# A minibinder and its interface with an intermediate-associated protein 30 domain

The starting design was a helical minibinder of 91 residues, modelled against NADH:ubiquinone oxidoreductase intermediate-associated protein 30 domain-containing protein. All structures were predicted, and every binding outcome was computed from them rather than measured.

Target sequence: MNLNPAWEYVADNVMGGVSNGGMRQETYQSRKAAILYGNLSLDNNGGFIQIASDLNSDGTAFDASMWTGLELDVSGNSDRYDIRLRTDQLTKPWESFRTEFTATPDWQTLRIPFGTFTSHKTEAIFDPTQLRRIGILAIGRKFHAEVAVAGVRLYRI

Starting design: MSEEEKRRMVERVARELKENGREYLEDKERGFPFYEAYLFKEWLKKAREKAKEAGNMELYNYLDQLIKAVAAGDAKEFAKILEETLKRFGV

In silico complex, binder last:
């Protein structure tokens, strides 16, 4: 099932950080993609750039319980990036479910079972019936980010 | 939205603001690591829209001031406005 995220770019400069980057929507290695790019700086308590989207345009939860997990087509500069999920289970804005991936130069299709996401600052166990939001992050170190996302899908076995 | 639904929404926003605002103030780095303060600001923006949907522009204006205080990293101003807001809305 195609999710077709409406990616929105945010950088740490919204909180006074000095990372410099953006998002482009263009052909990347022969595929139409959203590309998160930039140079991360930890100066001024910064250190993030992201693209993120609610799964429903009205911001409500999406029931993904019939699905095994998330499927993404990704490519990039061989660096590590976070996938972060949020659900309506979460009572605090700083809670999330997280995993990492490496953006290999050749396009790859990642299949990430929901059970592989780890909880952050919550005791909640990820509940796929309440899936609300997805983010792709470059965060937490000084490096050059370049990651393209061509497709975001739900898959089942 | 009915008048009862509007009242319940305002009460829920105020209760959640009390819980989340106090937690923000308790963390030693303006409450949180830098990314998590950004996430709290986004939560405040959603709360502000709920106040607008409920037609409560007084709560909307308090939330707007709280958003500005988080964006500025001004924990003292945040605490002052939070206390005023909670007192006004009975929480």
């Amino acid at each position: 099932m195609n999710l077709n995220p409406a990616w929105e770019y945010v950088a740490d400069n919204v909180m006074g950080g000095v990372s410099n980057g953006g998002m482009r929507q263009e052909t990347y290695q022969s595929r139409k993609a959203a590309i998160l790019y930039g140079n991360l700086s930890l100066d001024n308590n910064g250190g993030f750039i992201q693209i993120a989207s609610d799964l429903n345009s009205d911001g409500t939860a999406f029931d993904a319980s019939m699905w095994t997990g998330l499927e993404l087509d990704v490519s990039g500069n061989s660096d590590r990036y976070d996938i972060r999920l949020r659900t309506d289970q979460l009572t605090k804005p700083w809670e999330s479910f997280r995993t990492e991936f490496t953006a290999t130069p050749d396009w790859q299709t990642l299949r990430i079972p929901f059970g592989t996401f780890t909880s952050h600052k919550t005791e909640a166990i990820f509940d796929p019936t309440q899936l609300r939001r997805i983010g792709i992050l470059a965060i937490g170190r000084k490096f050059h980010a370049e990651v393209a996302v061509a497709g975001v899908r739900l898959y089942r076995i | 939205m009915s008048e009862e639904e509007k009242r319940r929404m305002v009460e829920r926003v105020a209760r959640e603001l009390k819980e989340n605002g106090r937690e923000y103030l308790e963390d030693k780095e303006r409450g949180f690591p830098f990314y998590e303060a950004y996430l709290f600001k986004e939560w405040l923006k959603k709360a502000r829209e709920k106040a607008k949907e409920a037609g409560n522009m007084e709560l909307y204006n308090y939330l707007d001031q709280l958003i500005k205080a988080v964006a500025a990293g001004d924990a003292k101003e945040f605490a002052k406005i939070l206390e005023e807001t909670l007192k006004r809305f009975g929480v």

Binder helix 2 supplied most of the interface. Its F34, Y35 and Y38 lay on a largely hydrophobic target surface that included M15, F48, L137 and I139, while L39, F40 and W43 met the target loop carrying P93 and W94. From helix 1, N20 and E23 reached K92 on that loop.

## Helix 2 and its flanking helices

The first candidate changed K to L at position 41 in helix 2, where lysine hydrogen-bonded to the backbone of target V14 and rested on M15. Predicted binding deteriorated sharply, and the starting design stayed. The binder could not be placed reliably, so leucine's inability to donate that bond was only a possible cause.

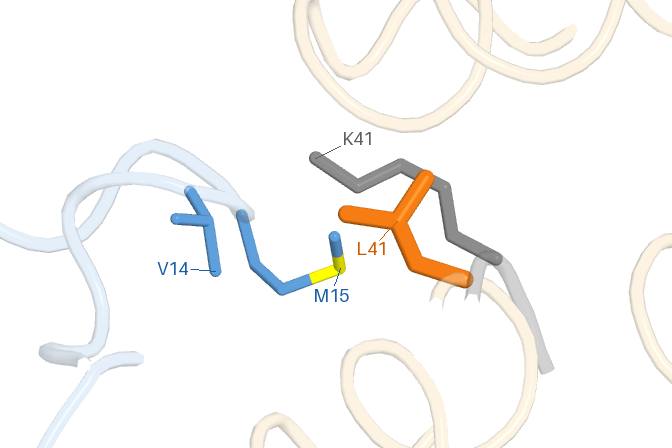
K to L at position 41 beside target V14 and M15, with the old side chain gray, the new one orange and target residues blue. Only one of the repeated predictions is pictured each time, with dashes for its possible hydrogen bonds; the text follows the consensus of the predictions, so the two can differ.

The next candidate combined F to N at position 34 with E to L at position 36. The phenylalanine lay among target M15, N45, G46 and F48; the glutamate touched target W94, hydrogen-bonded to H120 and paired with K121. This variant was predicted to bind far worse than the start and was dropped. No dependable pose emerged, and losing either hydrophobic bulk or charge could have mattered.

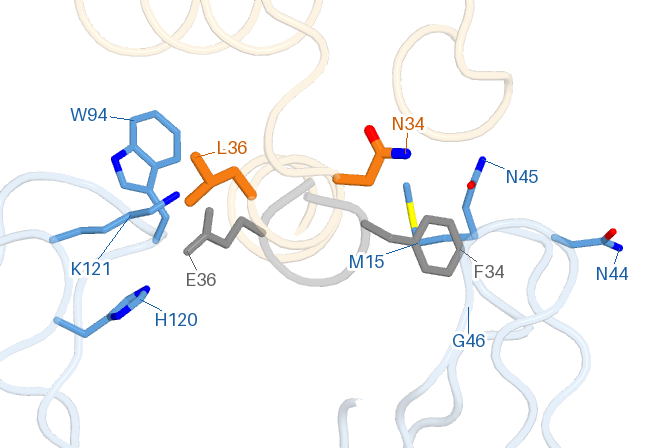
F to N at position 34 and E to L at position 36, laid onto the earlier pose near target M15, N45, W94 and K121.

E to Y at position 36 came with L to V at position 39, replacing the partner of target K121 and a leucine resting on target P93. The pair was predicted to be strongly affinity-reducing and was set aside. Its placement was also uncertain, leaving no contacts to explain the result.

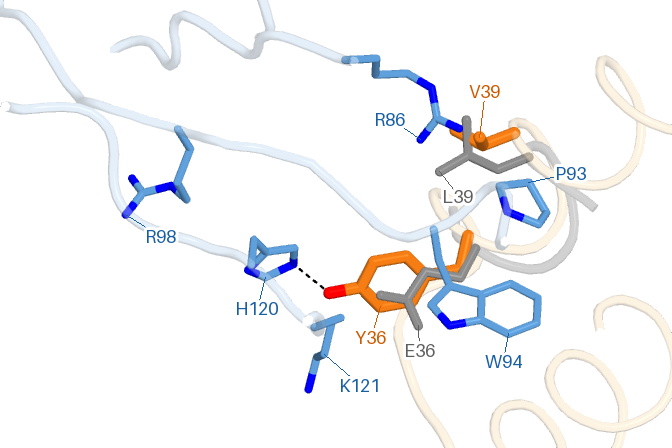
E to Y at position 36 and L to V at position 39, near target R86, P93, W94 and K121.

Another candidate joined D to K at position 27, a helix 1 site without lasting target contact, to F to L at position 34, whose ring lay against target M15 and F48. Put simply, the binder was expected to stick far more tightly, and it became the best design so far. K27 reached target W94, despite the like charge of K121 nearby. L34 touched target M15, N45 and G46 and formed a backbone-to-backbone hydrogen bond with N45, while binder E36 lost its bond to target H120. Better seating at either site could have explained the gain.

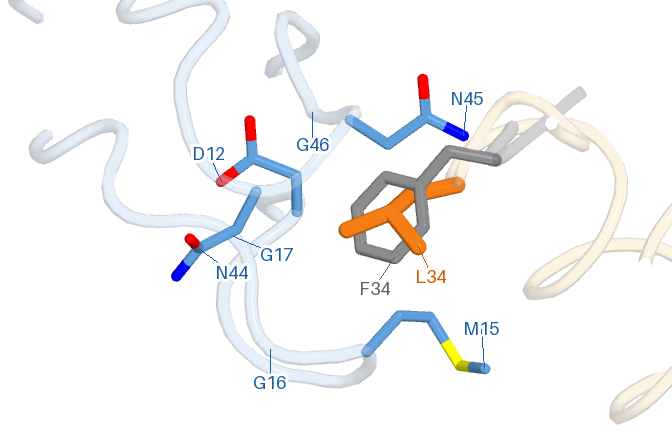
F to L at position 34, among target M15, G16, N45 and G46.

On that background, N to H at position 20 accompanied V to Y at position 70 in helix 3. The asparagine now only grazed the target's T91 to W94 stretch, as the valine did target M15. Modelled binding deteriorated greatly, and neither substitution was kept. H20 hydrogen-bonded to the target T91 backbone, and Y70 lay on target V14 and M15. However, binder Y38 lost both those partners and K41 lost M15, suggesting that the bulky tyrosine displaced existing packing.

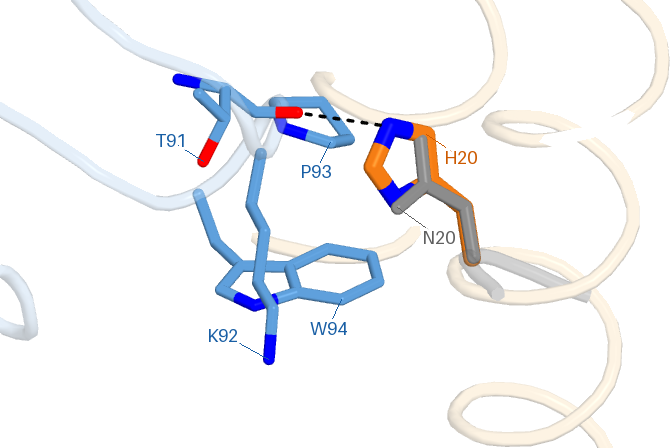
N to H at position 20, beside target T91, K92, P93 and W94.

## The binder loop and nearby aromatic residues

F to Y at position 32 altered a loop residue that touched target W94 and bonded through its backbone to target N45. The variant was predicted to bind about as well as the best design so far, which stayed unchanged. Y32 merely brushed N45, while binder E36 gained packing against target K121, perhaps in compensation.

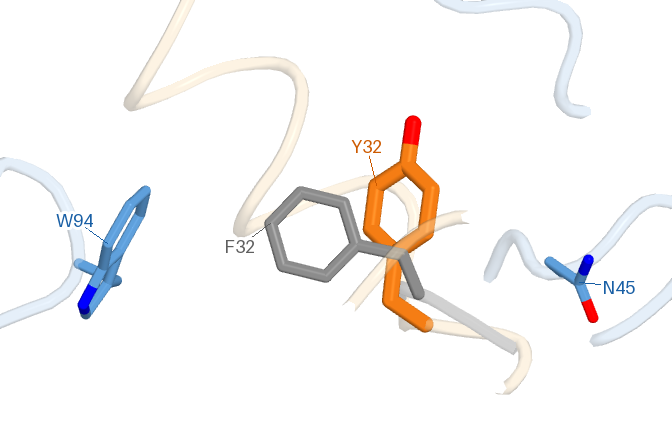
F to Y at position 32, with target N45 and W94.

K to R at position 28, which had no regular target partner, was paired with Y to F at position 35. The tyrosine lay on target F48, L137 and I139 and hydrogen-bonded to Q50. The pair was computed to be affinity-neutral and was not retained. R28 remained unengaged, while F35 kept the packing and still touched Q50, suggesting that the ring mattered more than its hydroxyl.

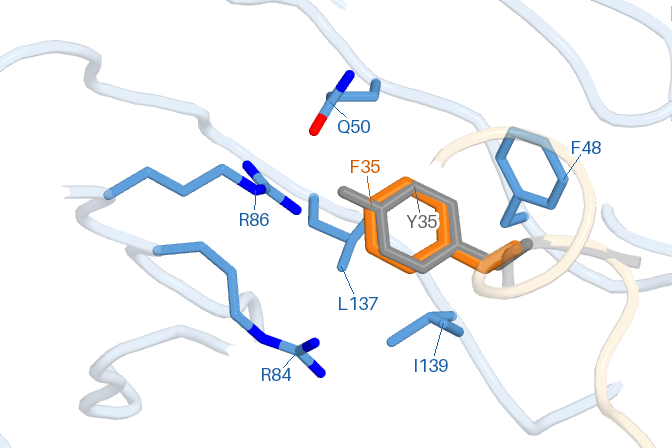
Y to F at position 35, with target F48, Q50, L137 and I139.

F to I at position 32 again replaced the phenylalanine that contacted target W94 and N45. This made the modelled binder stick more tightly, and the substitution was carried forward. I32 only skimmed N45, much as tyrosine had, so the contacts did not explain the improvement.

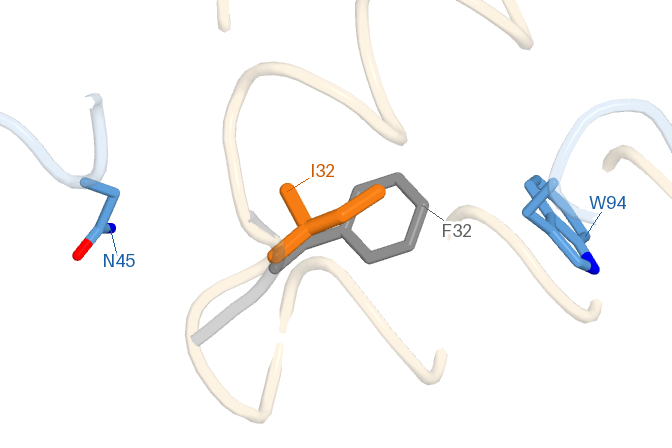
F to I at position 32, with target N45 and W94.

F to L at position 40 exchanged a helix 2 ring lying against target P93 and W94. Predicted binding remained comparable, and F40 stayed. Leucine reached the same partners, so an aromatic ring appeared unnecessary there.

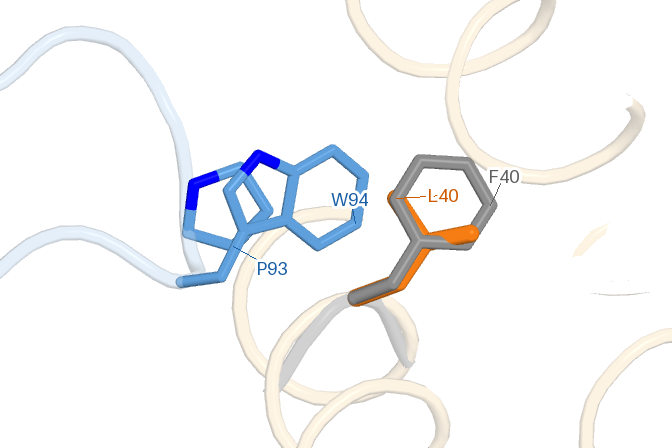
F to L at position 40, against target P93 and W94.

## Packing and charge around target M15 and W94

K to R at position 27 came with L to A at position 34. The lysine touched target W94, and the leucine fitted among target M15, G16, N44, N45 and G46. The variant was predicted to bind far worse and was discarded. R27 preserved the lysine's contacts. A34 kept the backbone bond to N45 but packed only against G46 and F48. Lost side-chain bulk seemed the likelier cause, although neither substitution was tested alone.

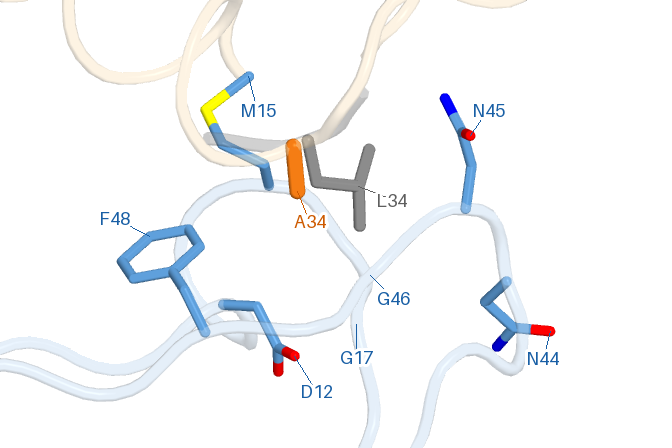
L to A at position 34, among target M15, N45, G46 and F48.

E to Q at position 36 was combined with Y to F at position 38. The glutamate touched target W94 and formed a salt bridge with K121; the tyrosine covered target V10, V14, M15 and F48. The prediction classed this candidate as affinity-reducing, and it went no further. F38 retained its partners, whereas Q36 kept only W94, pointing tentatively to the missing salt bridge.

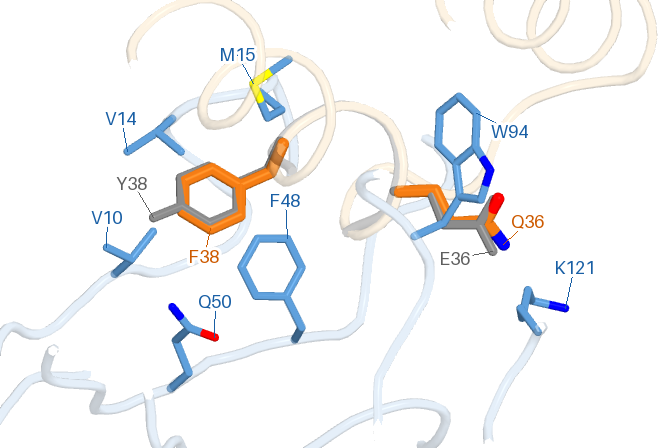
Y to F at position 38 and E to Q at position 36, with target M15, F48, W94 and K121.

Next came E to W at position 23 and L to D at position 39. The glutamate paired with target K92 and hydrogen-bonded to W94, while the leucine rested on target R86 and P93. This binder was expected to stick much less tightly and was not kept. W23 touched W94 without the polar bonds. D39 formed a salt bridge with R86, but binder K27 and E36 lost W94, and E36 also lost K121. Placing a charge at a packed site may have cost more than the new bridge returned, though W23 could also have contributed.

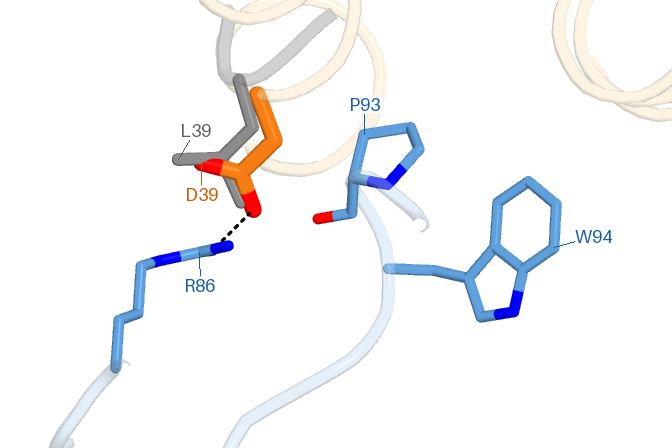
L to D at position 39, near target R86, P93 and W94.

I to M at position 32 and A to D at position 71 in helix 3 replaced residues that scarcely reached target N45 and M15, respectively. Computed binding remained comparable, leaving the best design so far in place. M32 lay against target W94, and D71 had no persistent partner. The added packing brought no evident net benefit.

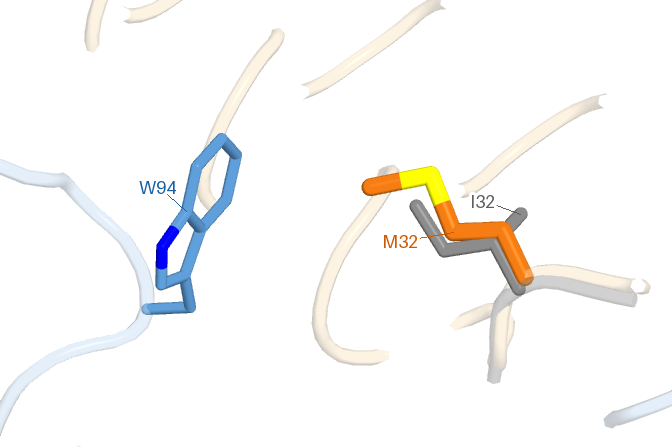
I to M at position 32, beside target W94.

E to V at position 23 accompanied K to N at position 41. The glutamate bonded to target K92 and W94, and the lysine leaned on target M15. The variant was predicted to bind worse and was dropped. V23 still touched W94 and N41 still touched M15, so losing the glutamate's salt bridge and hydrogen bond was a plausible reason.

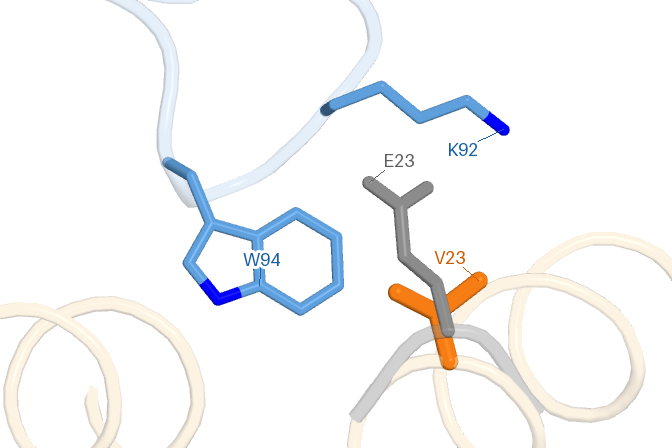
E to V at position 23, with target K92 and W94.

F to M at position 40 was paired with K to R at position 46, further along helix 2. The phenylalanine covered target P93 and W94, and the lysine sat near the similarly charged target R132. The pair was predicted to be affinity-enhancing and was kept. M40 retained only W94. R46 formed a salt bridge with target D88 and packed against R132 despite their like charges. Elsewhere, binder E16 reached target T91 and binder Y38 lost target V14. Arginine's longer reach may have helped, but its effect was not separated from methionine's.

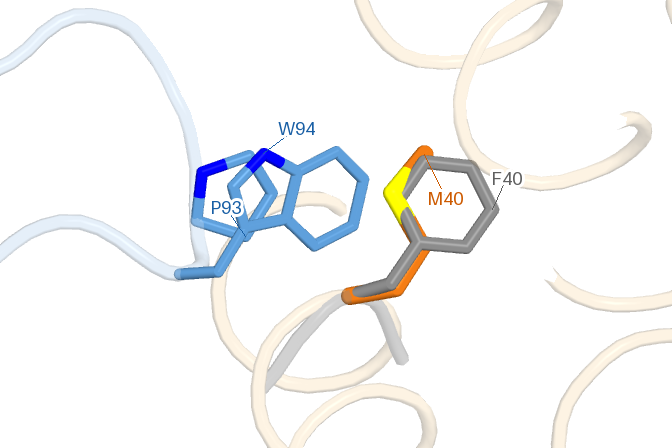
F to M at position 40, with target P93 and W94.

## The whole interface

That candidate was the best overall, with a confidently modelled interface and far better predicted binding than the start. It carried D to K at position 27, F to I at 32, F to L at 34, F to M at 40 and K to R at 46.

Final design: MSEEEKRRMVERVARELKENGREYLEKKERGIPLYEAYLMKEWLKRAREKAKEAGNMELYNYLDQLIKAVAAGDAKEFAKILEETLKRFGV

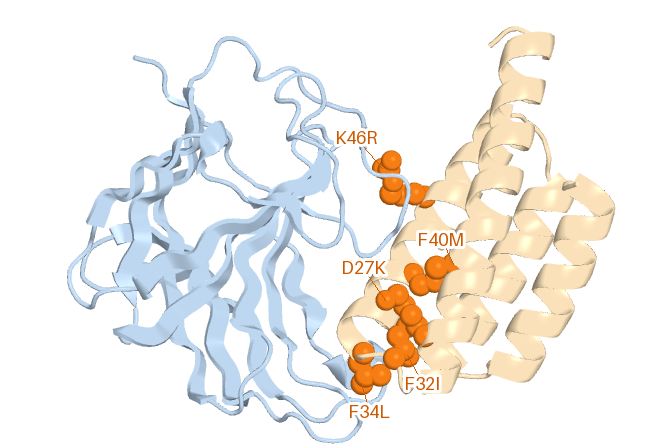
The final complex, with the target pale blue, the binder pale orange and side chains that differ from the start as orange spheres.

The predictions favored a hydrophobic helix 2, with leucine at binder position 34 against target M15 and the N45 loop, and aromatic rings at 35 and 38 over target F48. Against target P93 and W94, they favored leucine at 39 and accepted several sizeable hydrophobic residues at 40. Isoleucine outperformed both aromatics tried at 32.

Around that core, they favored designs with glutamates at binder positions 23 and 36 facing target K92 and K121, lysine at 27 on target W94, and arginine at 46 facing target D88. They argued against replacing binder K41 with leucine and, from paired substitutions only, against removing either glutamate, placing small or polar residues at 34 or 39, or crowding target M15 from position 70.